User: Let's work through a computed binder design, change by change. The target is arsenate reductase (glutaredoxin) from Actinomycetota, possibly one domain of it, and the binder is an 89-residue minibinder.
Target sequence: MDPVTVFHNPRCSKSRGALELLRARGIEPVVVEYLKDPLDRAGLERILGATGVAPAALVRNDGRFRELGLDRADCATREQVVGVLLAHPELMERPVVFVGERAVIARPPEKVAELLD
Starting binder sequence: DKQKKEFKREVKGYDDEGDLDEIYNLSSKKLQRRLLKLVKKVAKKGPDKAEDAARDFLREVAKEDPENAEKIRETIKDVLKSAKKKAAQ

In silico complex, binder last:
């Protein structure tokens, strides 16, 4: 069976919902609380590669983004986004769910089903 | 910014996770005004009365901001769901 990993924020309802859906299917994922154990460069590159999202989509443009004085113009490329998320892991979009080498950002949580077929 | 302050006031209680704040920040001025109008309608008239406005908003988003359309659509769905839950109390 392919390994399953959830990059999890316990305060995020979508992140909790993804765990619930996996567990309801009898799957116990490896849970990574990335705010406690931040991703390194290789981990962030793996997320971008496996999800296939535009790099900017991995960075949240929320109140914290604005508090840090960041500019969306500086979060366009892969390298820029990796740099931002190394410095500010709280800005990473969540949850990110892996099944083997395939991944999605599970928003909504039901997107995890795409990985299970 | 007065519009941004009004927006944050209107979404209080719906936006603890910052998802609405995020789509507001990603949106053009035109879409920001439309989003504010939509959230005010949800608050004042309830989610059922706001369904047509939400659909029209999302149609405009799909045309003007296709890159963010999925994220915005899912956030609006969550808002309507949350508002329906509140209305059922």
């Amino acid at each position: 069976m392919d390994p399953v990993t959830v990059f999890h924020n316990p305060r995020c309802s979508k992140s909790r919902g993804a765990l619930e859906l996996l567990r309801a299917r009898g799957i116990e994922p490896v849970v990574v609380e990335y705010l406690k154990d931040p991703l390194d460069r290789a981990g962030l590159e793996r997320i971008l590669g496996a999800t296939g999202v535009a790099p900017a989509a991995l960075v949240r443009n929320d109140g914290r983004f604005r508090e840090l004085g960041l500019d969306r113009a500086d979060c366009a490329t892969r390298e820029q986004v990796v740099g931002v998320l190394l410095a500010h892991p709280e800005l990473m979009e969540r949850p990110v769910v892996f099944v083997g080498e395939r991944a999605v950002i599970a928003r909504p949580p039901e997107k995890v089903a795409e990985l299970l077929d | 910014d007065k519009q941004k302050k009004e927006f944050k006031r209107e979404v209080k209680g719906y936006d603890d996770e910052g998802d609405l704040d995020e789509i507001y920040n990603l949106s053009s001025k035109k879409l920001q005004r439309r989003l504010l109008k939509l959230v005010k309608k949800v608050a004042k008239k309830g989610p059922d009365k706001a369904e047509d406005a939400a659909r029209d908003f999302l149609r405009e988003v799909a045309k003007e901001d296709p890159e963010n359309a999925e994220k915005i659509r899912e956030t609006i769905k969550d808002v309507l769901k949350s508002a329906k839950k509140k209305a059922a109390q």
How does the starting design sit?

Reply: Mostly through helix 2. There, binder E17 hydrogen-bonds to target S13, D19 forms salt bridges with K14, R60 and R107, and D21 and N25 hydrogen-bond to the backbones of G63 and N61. E22 pairs with R60 and bonds to N61's backbone, but sits near the like-charged E93, while L26 touches N61. On helix 5, E70 pairs with K111, K71 with E93 and D78 with K14, and E74 rests against P108. On helix 1, K4 lies near R66, also positive. Structures and binding verdicts alike are model predictions, scored from computed interfaces, not measurements. Each round changes the best design so far, which I'll call the reference.

User: First, E17A and E74D on helices 2 and 5, plus D65N in a loop. Does predicted binding get worse or better?

Reply: Worse, most likely, so the start remains the reference. E17 had bonded to S13 and touched C12, and E74 had touched P108; D65 had no steady target contact. The variant's placement is too uncertain to read new contacts. Alanine's short, nonpolar side chain cannot hydrogen-bond to S13, which may matter, but the changes came together.

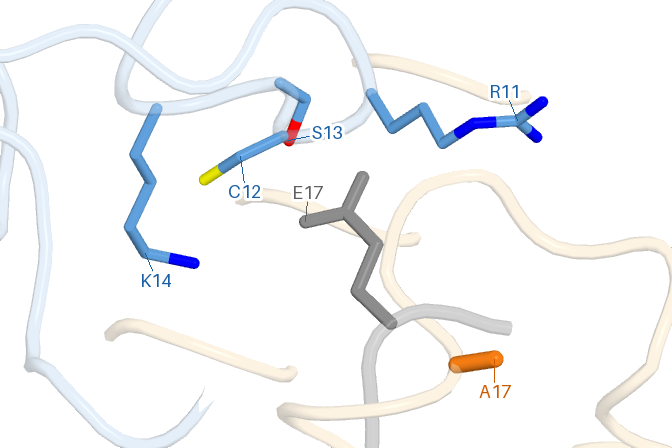
E17A, with the old side chain in gray, the new one in orange and target residues R11, C12, S13 and K14 in blue. In every panel, a dashed line is a polar contact in that particular model; the text goes by what most predictions agree on, which may be fewer bonds.

User: Next, K4F on helix 1, G18D at helix 2 and V79F on helix 5. How does this variant compare with the reference in predicted affinity?

Reply: It is predicted to outperform the reference, and becomes the new one. F4 now lies against R66, where K4 had brought a second positive charge. G18 had only grazed R60 and D62; D18 forms a salt bridge with R94 and a backbone hydrogen bond to R60. F79, like V79, has no steady target contact. The whole pose shifts: E17 loses C12 and S13, while N25 gains a bond to D62's backbone. Replacing like charge at R66 and adding an acid near R94 plausibly helps, though nothing separates the three changes.

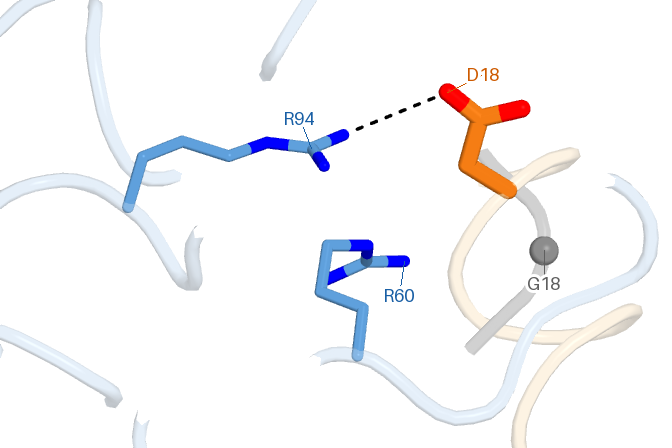
G18D beside target residues R60 and R94.

User: Give a verdict on D1T with F4W: predicted tighter, looser or the same?

Reply: Much looser, by prediction; the reference stays. D1, in the N-terminal loop, had a salt bridge with R66, and F4 lay against the same residue. The new placement isn't reliable enough to show what replaces them. Threonine is uncharged, so it cannot restore the salt bridge, a possible cost; whether tryptophan's bulk also hurts is unresolved.

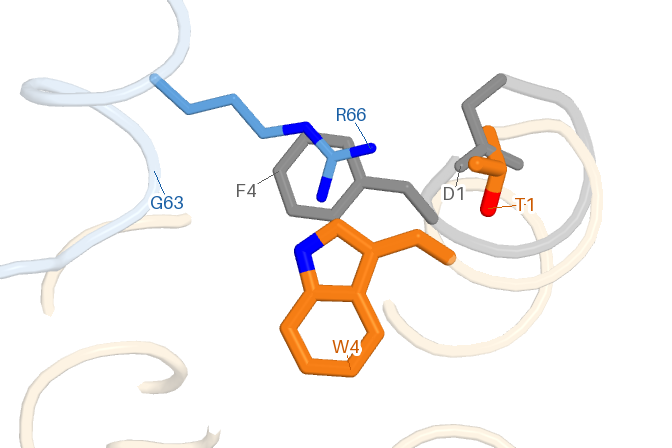
D1T and F4W, laid onto the earlier design's pose, near target residues G63 and R66.

User: Now R9K on helix 1, with E22Q and L26M on helix 2. For predicted binding, a help, a hindrance or neither?

Reply: A help, by prediction, and this variant becomes the reference. Q22 keeps the hydrogen bond to N61's backbone and touches R60, N61 and D62, without E22's negative charge near E93. M26 loses L26's contact with N61, and position 9 has no steady target contact before or after. Easing the repulsion from E93 may contribute, but the changes aren't isolated.

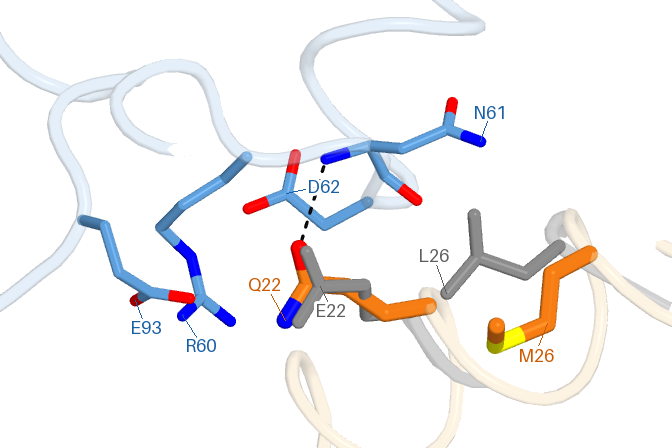
E22Q and L26M near target residues R60, N61, D62 and E93.

User: With that reference, is Q22Y plus D78K predicted to strengthen binding or weaken it?

Reply: Weaken it greatly, most likely, so both changes are dropped. Q22 had its contacts along R60 to D62, and D78 had a salt bridge with K14. The variant has no dependable placement. K78 would bring positive charge towards positive K14, a likely problem, but Y22's share is unknown.

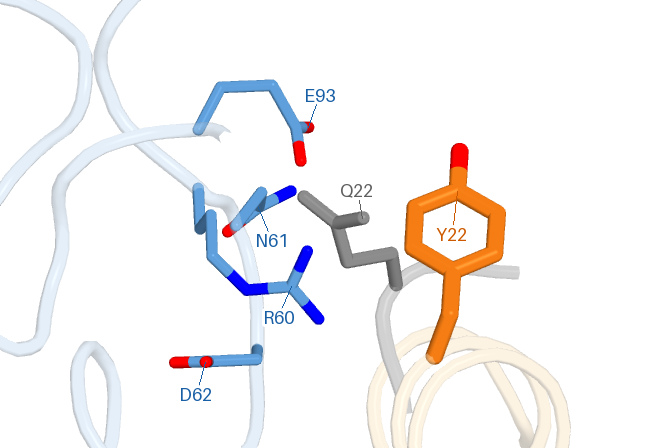
Q22Y near target residues R60, N61, D62 and E93.

User: How does F4W, D16K, D18E compare with the reference in predicted affinity?

Reply: It is predicted to fall far short, and the reference stands. F4 had touched G63 and R66. D16, in the loop before helix 2, had bonded to S13 and paired with K14; D18 had paired with R60 and R94. None of the replacements can be placed with confidence. Lysine at 16 reverses the charge that suited K14, a plausible cost, though W4 and E18 arrived with it.

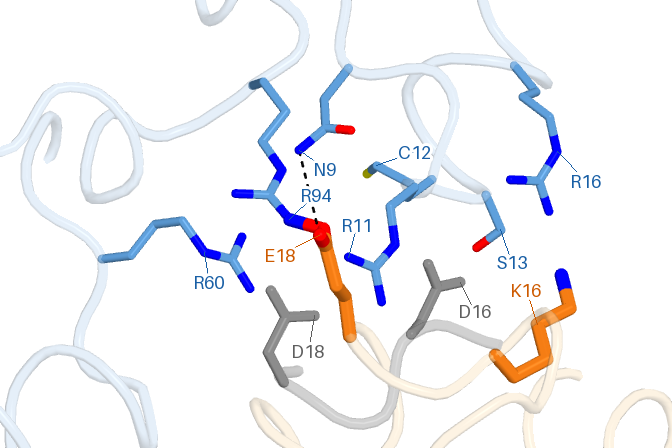
D16K and D18E near target residues N9, R11, C12, S13, R16, R60 and R94.

User: Your verdict on F4V, D21E, Q22R: predicted tighter, looser or the same?

Reply: Much looser, by prediction; the reference is kept. V4 has no steady target contact. E21 keeps its bond to G63's backbone but loses D62. R22 gains a salt bridge with E93, yet loses Q22's bond to N61's backbone and sits near R60 and R107, both positive. Y14, D16 and E17 pick up contacts with R11, while D16 and D19 lose their salt bridges with K14. Repulsion around R22 is one likely cost among several changes.

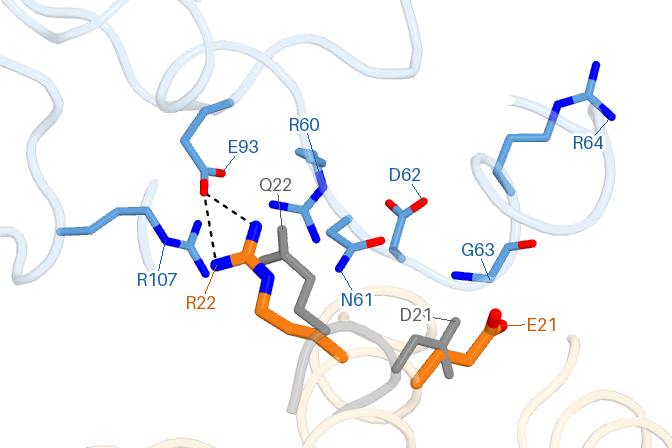
D21E and Q22R near target residues R60, N61, D62, G63, R64, E93 and R107.

User: What about F4A, Q22E and R55K, the last on helix 4: a predicted help, a hindrance or neither?

Reply: A hindrance, by prediction, so the reference stays. A4 loses G63 and R66. E22 pairs with R60 and keeps its bond to N61's backbone, but returns negative charge near E93. Position 55 has no steady contact either way. Elsewhere, D1 loses its salt bridge with R66, and D16 its bonds to S13. Alanine is probably too small to fill phenylalanine's place, though E22 changed too.

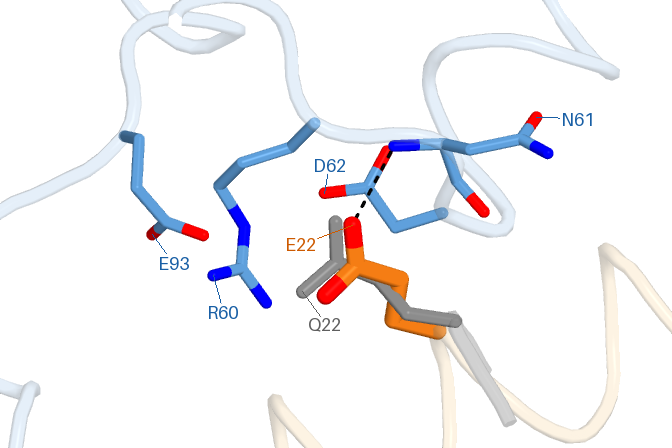
Q22E near target residues R60, N61, D62 and E93.

User: Does E17P with D65N raise or lower the predicted affinity?

Reply: It most likely raises it, and this variant becomes the reference. The contacts don't explain why: neither position has a steady one before or after. E17 had already lost its hold on S13 when the pose shifted. Elsewhere, D78 now also lies against K14, while D15 loses a salt bridge with R16. Credit can't be divided between the two changes.

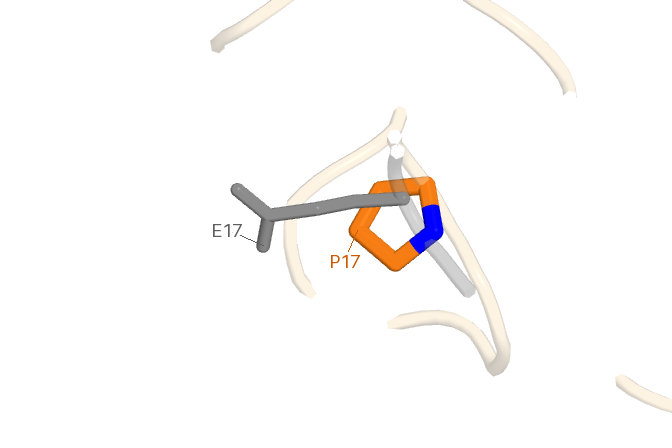
E17P, with no target residue close enough to be drawn.

User: Next, F4Y, N25D and E74F. How does the variant compare with the reference in predicted affinity?

Reply: It is predicted to fall far short, so the reference stands. Y4 keeps R66 but loses G63. N25 had bonded to R66 and to the backbones of N61 and D62; D25 has only a salt bridge with R66. F74 rests more firmly on P108, where E74 made only slight contact. The new charge pairing probably doesn't make up for the lost backbone bonds, but three changes are mixed here.

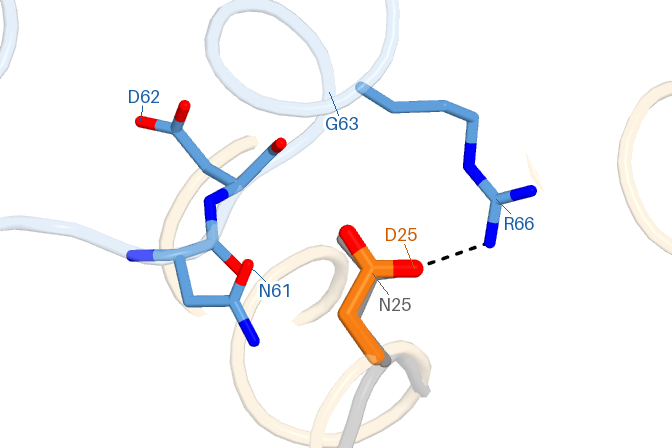
N25D near target residues N61, D62, G63 and R66.

User: F4Y again, now with Q22N and N25E: predicted tighter, looser or the same?

Reply: Much looser, by prediction; the reference stays. Y4 again touches R66 but not G63. N22 reaches only N61, losing R60, D62 and the bond to N61's backbone. E25 pairs with R66 and touches D62, but loses N25's bonds to the target backbone. Asparagine is shorter than glutamine, which may explain N22's smaller reach; the separate costs remain unknown.

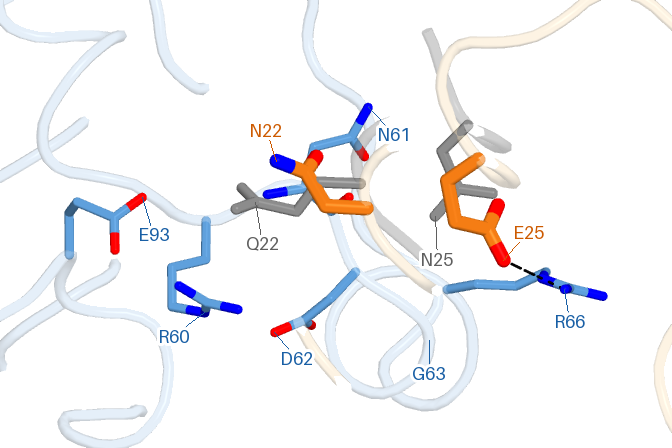
Q22N and N25E near target residues R60, N61, D62, G63, R66 and E93.

User: And F4I with D78K: a predicted help, a hindrance or neither?

Reply: A large hindrance, by prediction, and the reference is unchanged. F4's contacts with G63 and R66 and D78's salt bridge with K14 are the ones at stake, and the variant's placement is too unsure to show any substitutes. As before, lysine facing K14 likely repels it, but I4 may also contribute.

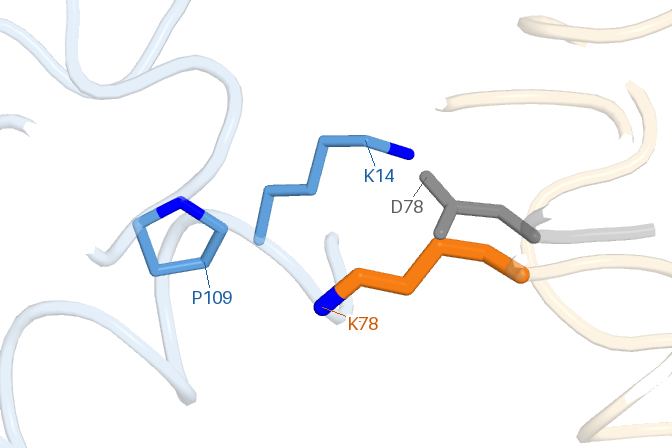
D78K near target residues K14 and P109.

User: Is D16E, Y24R, K71Q predicted to strengthen binding or weaken it?

Reply: Weaken it greatly, most likely, so the reference stays. E16 keeps its bonds to S13 and touches C12, but loses the salt bridge with K14. Y24, on helix 2, had only grazed R66; R24 puts a like charge beside it. Q71 loses K71's slight contact with E93. F4 also loses G63, and D21 its bond to G63's backbone. Repulsion between R24 and R66 is a likely contributor, not a proven cause.

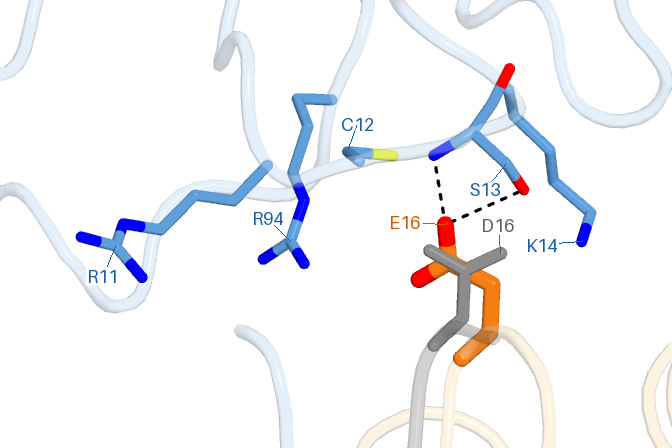
D16E near target residues R11, C12, S13, K14 and R94.

User: How would E10F, Q22D, R55S compare with the reference in predicted affinity?

Reply: It is predicted to fall far short, leaving the reference in place. Positions 10 and 55 lack steady target contacts before and after. D22 still bonds to N61, including backbone to backbone, but loses R60, D62 and Q22's bond to N61's backbone. The shorter side chain probably gives up useful reach, though the other two changes aren't ruled out.

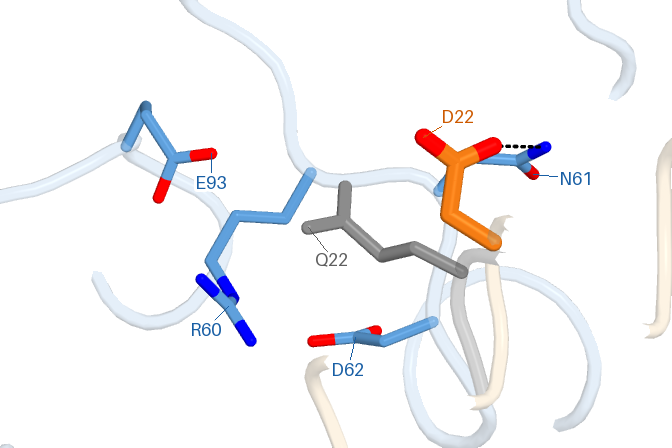
Q22D near target residues R60, N61, D62 and E93.

User: Your verdict on D1E, N25S, E74V: predicted tighter, looser or the same?

Reply: Much looser, by prediction; the reference stays. E1 merely grazes R66, without D1's salt bridge. S25 keeps bonds to R66 and N61's backbone but loses the one to D62's backbone. V74 gains contact with P108. F4, though unchanged, loses both G63 and R66. Serine is smaller than asparagine, which may cost it D62, but the damage is spread too widely to assign.

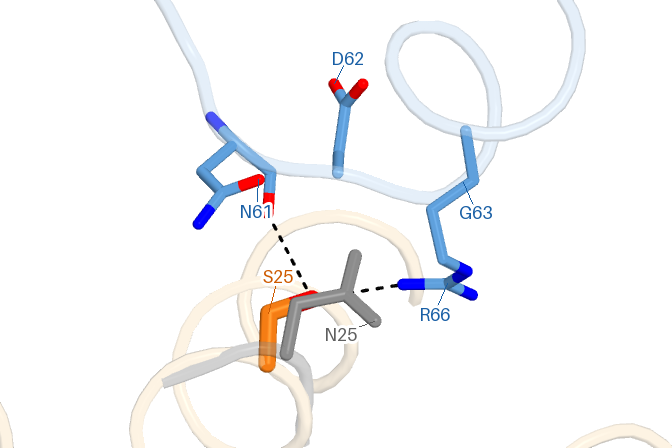
N25S near target residues N61, D62, G63 and R66.

User: Q22N, Y24W, E74W: a predicted help, a hindrance or neither?

Reply: A large hindrance, by prediction, and the reference holds. N22 bonds to N61 but loses R60 and D62. W24 grazes R66 much as Y24 did. W74 touches K14 and P108, while D78 loses its contact against K14 but not its salt bridge, and D18 loses its backbone bond to R60. Asparagine's shorter reach at 22 may be part of the cost, but no single change can be blamed.

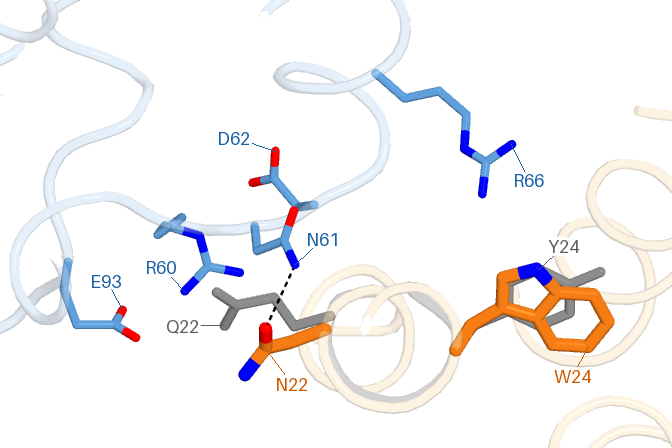
Q22N and Y24W near target residues R60, N61, D62, R66 and E93.

User: Does D19P, K71R, D78I raise or lower the predicted affinity?

Reply: It most likely lowers it a great deal, so the reference stays. D19 had salt bridges with K14, R60 and R107, D78 had one with K14, and K71 had a slight contact with E93. No trustworthy placement emerges for the variant. Proline and isoleucine are uncharged, so neither can replace the lost salt bridges, a likely reason for the drop.

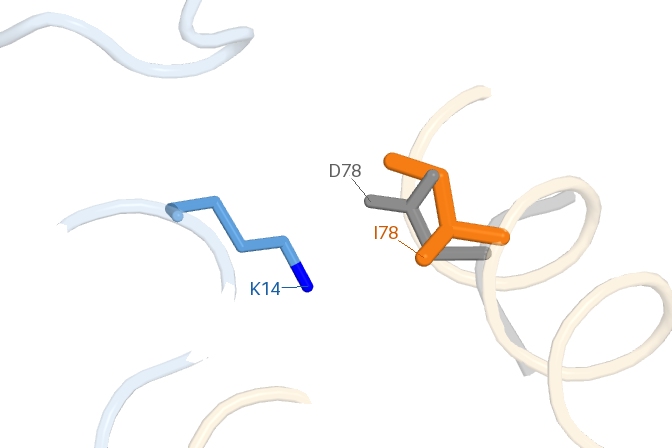
D78I, laid onto the earlier design's pose, near target residue K14.

User: How does D21E with Q22E compare with the reference in predicted affinity?

Reply: It is predicted to match it closely, so the reference isn't replaced. E21 still touches D62 and G63 and bonds to G63's backbone. E22 keeps its contacts with R60, N61 and D62 and its bond to N61's backbone, despite sitting near E93. Retaining those contacts probably explains the similar result.

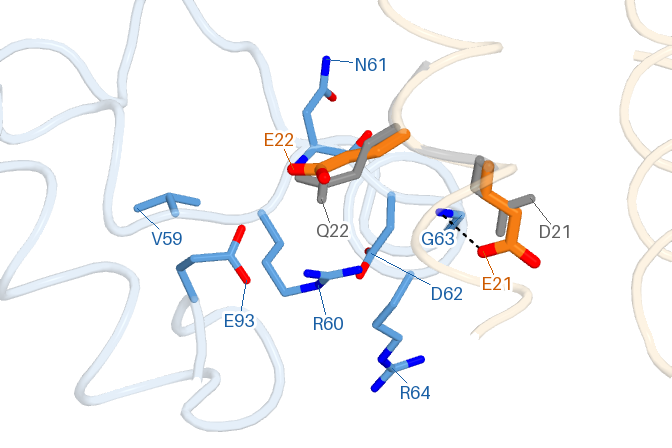
D21E and Q22E near target residues V59, R60, N61, D62, G63, R64 and E93.

User: And D18P, D19E, D21N together: predicted tighter, looser or the same?

Reply: Much looser, by prediction, and the reference stands. D18 had paired with R60 and R94, D19 with K14, R60 and R107, and D21 had bonded to G63's backbone. The variant can't be placed with confidence. Proline carries no charge, so it cannot keep D18's salt bridges, a likely cost; how much E19 and N21 add is unknown.

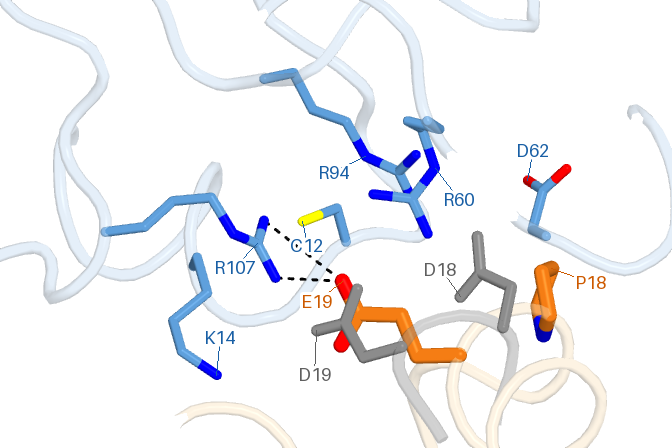
D18P and D19E near target residues C12, K14, R60, D62, R94 and R107.

User: So which design comes out on top?

Reply: The one from the E17P and D65N round, whose predicted affinity is far above the start's. It also carries K4F, R9K, G18D, E22Q, L26M and V79F.
Best binder sequence: DKQFKEFKKEVKGYDDPDDLDQIYNMSSKKLQRRLLKLVKKVAKKGPDKAEDAARDFLREVAKENPENAEKIRETIKDFLKSAKKKAAQ

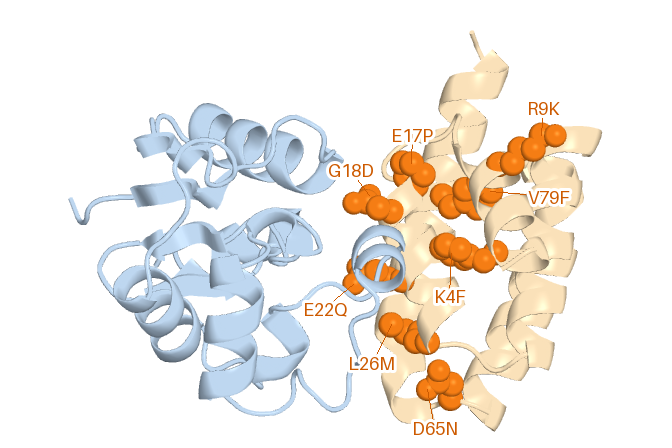
The whole complex, with the target in pale blue, the binder in pale orange and the side chains that differ from the start as orange spheres.

User: What does this target want from a binder?

Reply: The predictions favor acids facing its positive patches: D1 near R66, D16 and D78 near K14, D18 near R60 and R94, and D19 near K14, R60 and R107. Lysine at 16 or 78 appears only in much weaker variants, as does isoleucine at 78. Even glutamate at 1, 16, 18 or 19 appears only in losing combinations, so aspartate is the safer choice, though its length was never tested alone.

At position 4, phenylalanine against G63 and R66 is favored. Variants with tryptophan, tyrosine, valine, isoleucine or alanine all rank lower, always alongside other changes.

Along N61 to G63, the predictions favor polar side chains that bond to the target's backbone. N25 does this best; aspartate, glutamate and serine there all lose the bond to D62's backbone and rank much lower in their combinations. At 22, glutamine is a sound choice and glutamate can be tolerated, while asparagine, aspartate, arginine and tyrosine accompany large losses. At 21, aspartate works, and glutamate matched it when paired with Q22E.

Avoid adding positive charge near K14, R60, R66 or R107, and don't count on extra contact with P108: phenylalanine, valine and tryptophan at 74 all gained it in variants that ranked far lower. Finally, a change without target contacts can still accompany a predicted gain, as E17P with D65N did, for reasons the contacts leave open.